A bulky tryptophan on a helix marks this site on NADH-quinone oxidoreductase subunit C from Chloroflexota, beside a stretch of largely hydrophobic strands. The starting design was a helical minibinder of 77 residues. All structures and binding outcomes here came from computational prediction, and none was measured in an assay.

The target, possibly a single domain of the protein: MVENNNNGDKSPEEMVTLDEKGQFLEQTVPGLLSSYEIEIGRSSDTLALIIDPKDLLGIFNILKHDSQTYFDFLVCISVVDYIEYIQIVYHLLSTTKQHKLVVKADLDAGQPSISSLTSLWLGADWYEREGHDLFGVWFEGHPNLEPLLLYEGFEGHPGLKSYPLPEYKEW

The starting binder: DERIELILDYLKEVWKEKGISEDDAEEAVEAFKEFLEQYKKGEKVTPRDLYDRLKDKNFSKSDLDSAFINLIEFLSQ

The binder's first helix lay along the target's strands, around F73, V75, H91 and L93, while its fourth reached the helical residues L122, G123, W126, Y127 and E130. Each candidate made replacements in the incumbent, the best binder so far, and was compared with it.

## Candidate 1

F32L + D65G + I72L was predicted to be helpful and became the incumbent. Binder positions 32 and 72 had no consistent target contact before or after, and D65, in the fourth helix, had only grazed target Y168. The binder repositioned: its S60 gained a hydrogen bond to target E130, its S62 met W126 and Y127, and its D63 no longer sat near the like charge of E130. That relief may have contributed, but no single replacement could be credited.

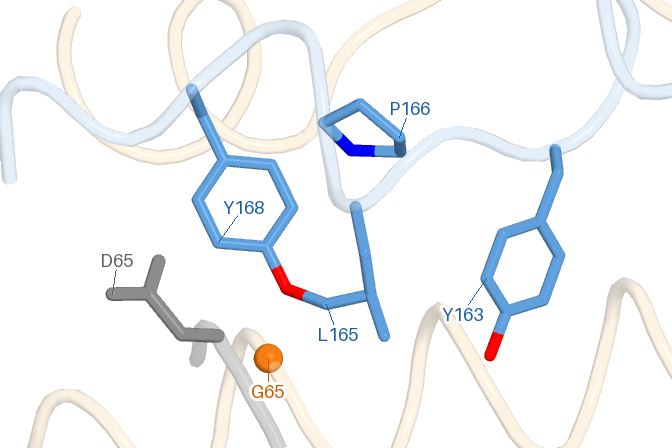
D65G near target Y163, L165, P166 and Y168, with the old side chain gray, the new one orange and target residues blue. In every panel, a dashed line is a polar contact in that particular model; the text follows the consensus of the predictions, so the two can differ.

## Candidate 2

L6Q + Y10E + N70Y was expected to reduce affinity sharply. In the first helix, Y10 had covered target V75, H91, L93 and K100 and hydrogen-bonded to H91. Glutamate formed a salt bridge with K100 but gave up V75 and H91, while Q6 lost target L93 and Q98. In the fourth helix, tyrosine traded N70's hydrogen bonds to the target backbone at L74 and G123 for one at D72. The new polar contacts apparently could not repay these losses.

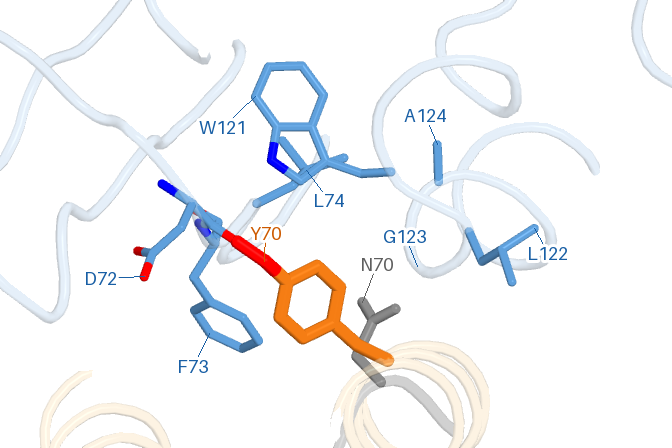
N70Y beside target D72, F73, L74 and G123.

## Candidate 3

F74M was predicted to be harmful. The phenylalanine, late in the fourth helix, had rested against target F73 and T95, whereas methionine only brushed T95. Since this replacement came alone, it suggested that the rigid ring filled this spot better than a flexible hydrophobic chain.

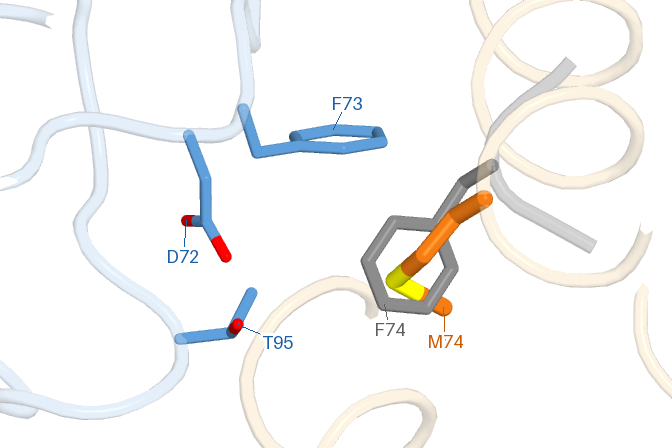
F74M with target D72, F73 and T95.

## Candidate 4

R48E was expected to enhance affinity and was carried forward. Arginine, in the third helix, had scarcely reached target Y168. Glutamate lay against target W126, and the backbone of binder S62 gained a hydrogen bond to E130. The shorter side chain probably fitted better beside the tryptophan, though no salt bridge appeared to explain a preference for its charge.

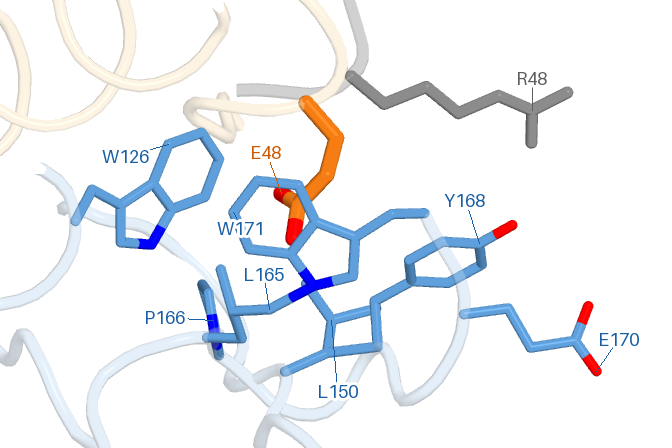
R48E near target W126, Y168 and W171.

## Candidate 5

Y10D + I69V + E73K was predicted to be very harmful. Aspartate paired with target K100 but left V75, H91 and L93. In the fourth helix, the smaller V69 kept target W126 while losing L122 and G123, and K73 lacked the glutamate's hydrogen bond to the L122 backbone. Both helices thus gave up contacts, and an acid at binder position 10 again appeared in a poor design.

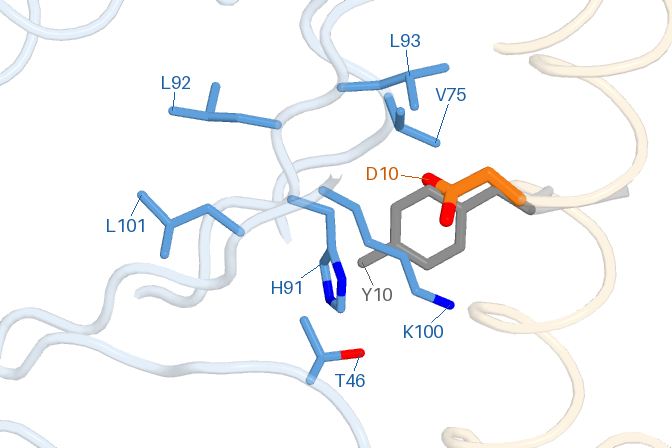
Y10D with target V75, H91, L93 and K100.

## Candidate 6

E13Y was predicted to be harmless but brought no gain, so the incumbent stayed. The first helix lost its salt bridge to target K100, and the tyrosine only skimmed target S44 and D45 as the binder resettled. That ion pair seemed dispensable, as exposed ones often are.

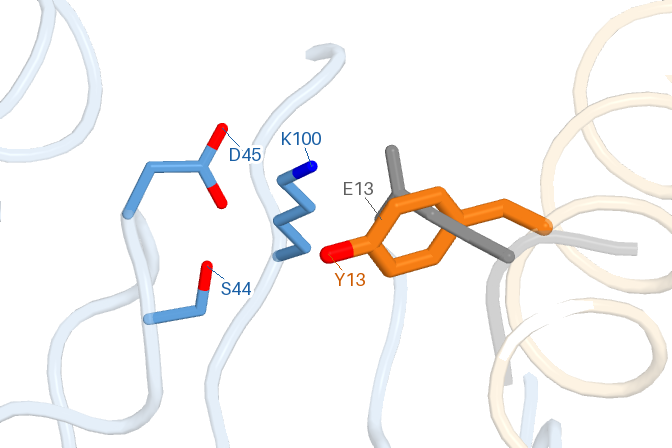
E13Y near target S44, D45 and K100.

## Candidate 7

A loss of affinity was expected for E48M + A67K + E73L. Methionine left target W126 for K161, and binder P47 and K61 also came away from the tryptophan. L73 touched target L122 and P166, but its side chain could not hydrogen-bond to the backbone. K67 made fuller contact with target Y127 than alanine had, yet the gains evidently fell short of the losses.

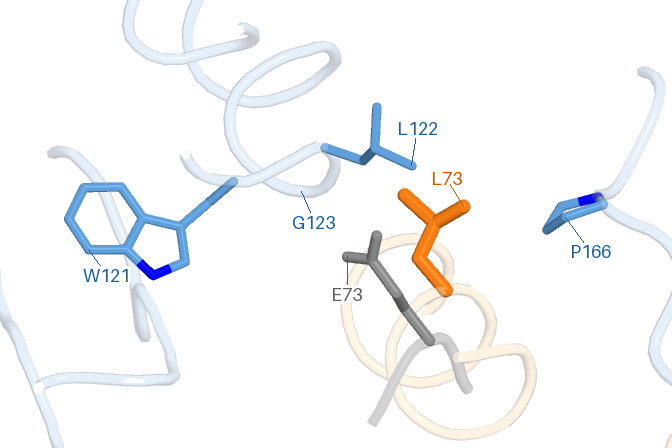
E73L beside target L122, G123 and P166.

## Candidate 8

I7N alone was predicted to be severely harmful. This first-helix isoleucine had nestled among target F73, L93 and T95, and asparagine retained only F73. The binder moved, and even its E48 lost target W126. A polar amide is costly to bury without partners, so the likely cause was the loss of a hydrophobic anchor.

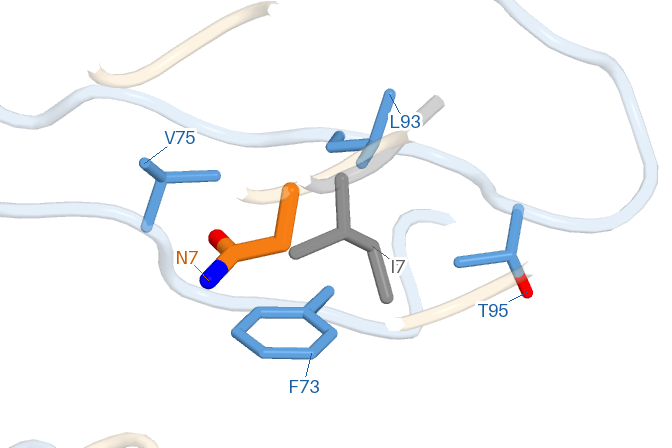
I7N among target F73, V75, L93 and T95.

## Candidate 9

Y10V + L11V + E48W was expected to reduce affinity greatly. V10 no longer reached target H91, and V11 had only a slight touch on F73 and V75, where leucine had sat firmly against V75. W48 added target H157 and L160 while keeping W126, without rescuing the design. Hydrophobic character alone seemed insufficient in the first helix, where reach probably mattered too.

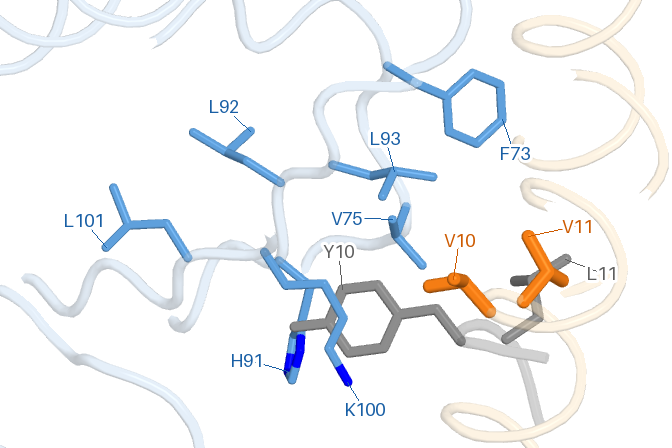
Y10V + L11V facing target F73, V75, H91 and L93.

## Candidate 10

For S62H + I69L + F74L, the predicted harm was large. S62, early in the fourth helix, had fitted against target W126 and Y127 and hydrogen-bonded to E130 through both side chain and backbone. Histidine touched E130 and L134 but lost those bonds, perhaps through its bulk. L69 lost target L122 and G123, and L74 lost T95, so the blame could not be divided.

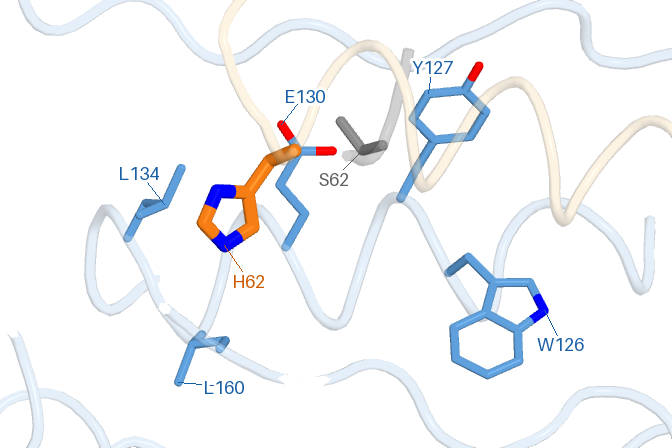
S62H near target W126, Y127, E130 and L134.

## Candidate 11

L11Y + Y39E + E48R was predicted to be strongly harmful. Y11 gained hydrogen bonds to target Y127 and the V75 backbone, while position 39, in the second helix, stayed clear of the target. The restored arginine lost target W126, as did binder P47 and K61. That agreed with the earlier preference for E48, although the larger Y11 may also have displaced the binder.

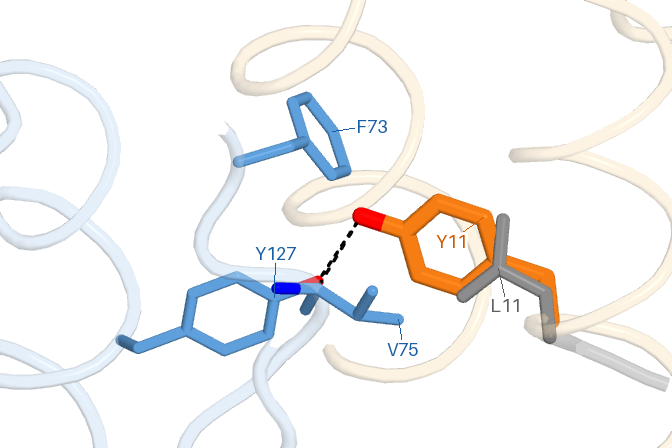
L11Y with target F73, V75 and Y127.

## Candidate 12

I4L + L6A + V14I, all in the first helix, was expected to reduce affinity. Position 4 made no lasting target contact, and I14 added target V75 to valine's contacts with C76 and H91. Alanine, however, hardly reached the surface that L6 had covered at target L93, T95 and Q98, making that truncation the likeliest cause.

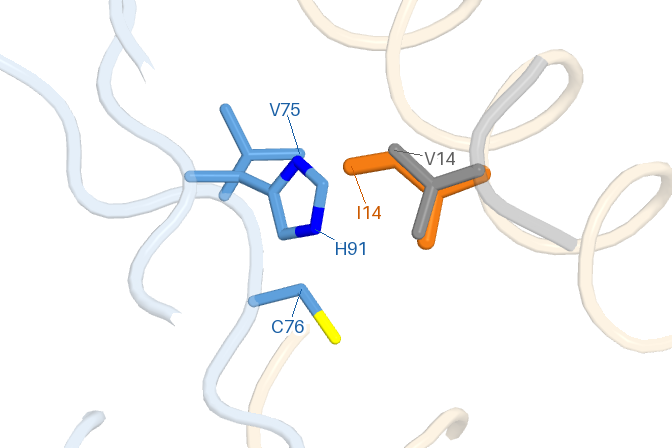
V14I beside target V75, C76 and H91.

## Candidate 13

L11A + S62E + L71A was predicted to be highly harmful, and the binder could not be placed reliably. The new contacts were therefore unknown. The alanines removed leucines that had rested on target V75 and F73, and glutamate put an acid where serine had bonded to the acidic target E130. Either lost packing or repulsion could have been responsible.

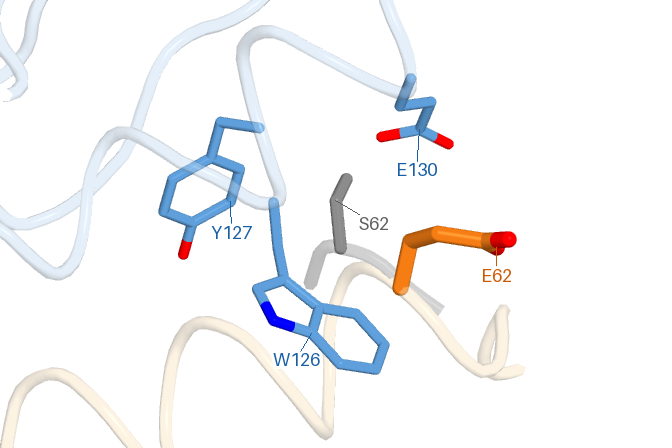
S62E with target W126, Y127 and E130.

## Candidate 14

V14I + S66G + F68L was predicted to be helpful and replaced the incumbent. I14 again added target V75, this time with binder L6 intact. In the fourth helix, glycine gave up S66's hydrogen bonds to the target backbone at G123, W126 and Y127, while position 68 remained off the interface. The backbone of binder A67 gained a hydrogen bond to Y127, and binder K18 gained one to target S78. Glycine may have let the helix settle differently, but its effect was not isolated.

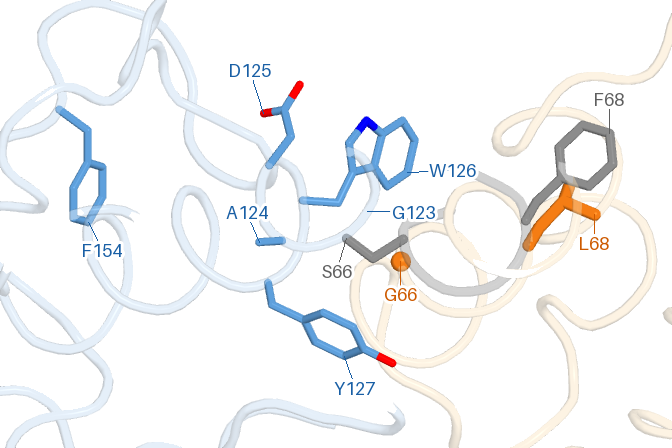
S66G + F68L near target G123, W126 and Y127.

## Candidate 15

P47L + D52E + I69T was expected to leave affinity essentially unchanged and was not kept. In the third helix, L47 preserved proline's contact with target W126, and position 52 had no partner on the target. Unlike the earlier valine and leucine, T69 retained target L122 and G123, and it hydrogen-bonded to W126. This may have offset the loss of binder E48's contact with W126 and the hydrogen bonds from K18 and S60.

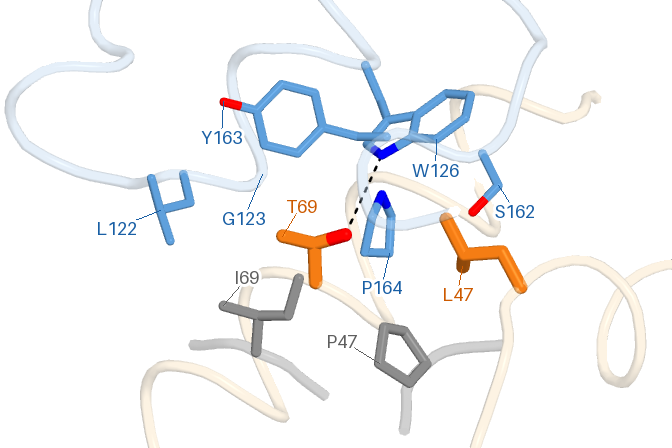
I69T + P47L around target L122, G123 and W126.

## Candidate 16

I14L + K18S + K61F was predicted to be harmless, with no advantage over the incumbent. L14 kept target V75 and H91 but lost C76, and S18 lacked lysine's hydrogen bond to target S78. In the fourth helix, F61 retained target W126 and L148, though not L149, suggesting that lysine had served largely through its hydrocarbon stem. The contacts did not explain why the losses cost so little.

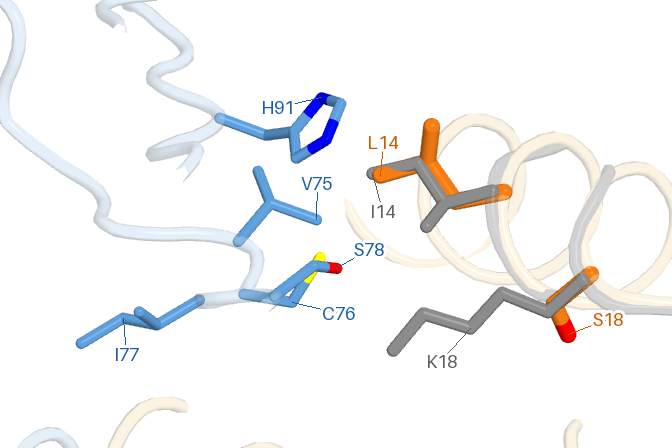
I14L + K18S beside target V75, C76, S78 and H91.

## The resulting design

Candidate 14 was the best overall, with a confidently modelled interface and far better predicted binding than the start. It carried F32L + D65G + I72L, R48E, and V14I + S66G + F68L.

Its sequence: DERIELILDYLKEIWKEKGISEDDAEEAVEALKEFLEQYKKGEKVTPEDLYDRLKDKNFSKSDLGGALINLLEFLSQ

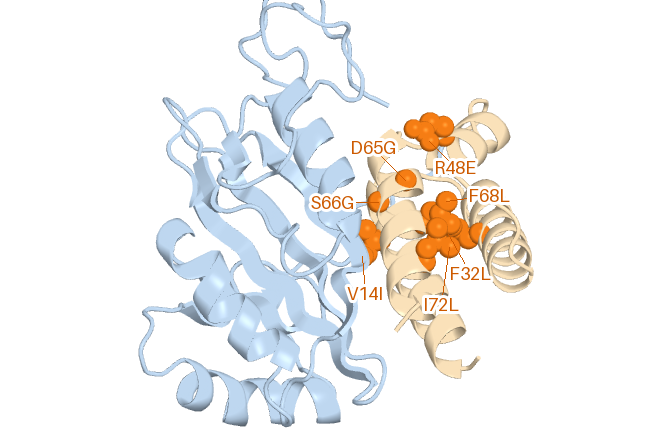
The final complex, with the target pale blue, the binder pale orange and side chains that differ from the start as orange spheres.

## What the target wants

Along the target's strands, the predictions favored well-fitted hydrophobic side chains: binder I7 against F73, L93 and T95, and F74 against F73 and T95, both supported by single replacements. Combined replacements also pointed to L6, Y10 and L11, with isoleucine or leucine acceptable at 14. The salt bridge to target K100 appeared optional.

At the target's helices, the predictions favored binder E48 over arginine beside W126. Less directly, they favored a small hydrogen-bonding S62 at E130, isoleucine or threonine at 69, and N70 and E73 bonding to the target backbone. Glycines at 65 and 66 came with improved designs, and positions 47 and 61 tolerated other hydrophobic side chains.

The modelled results argued against a polar residue at 7, shortened side chains at 6, 10 or 11, loss of the ring at 74, and bulk or negative charge at 62. Extra contacts rarely compensated when the binder lost its hold on the strands or on target W126.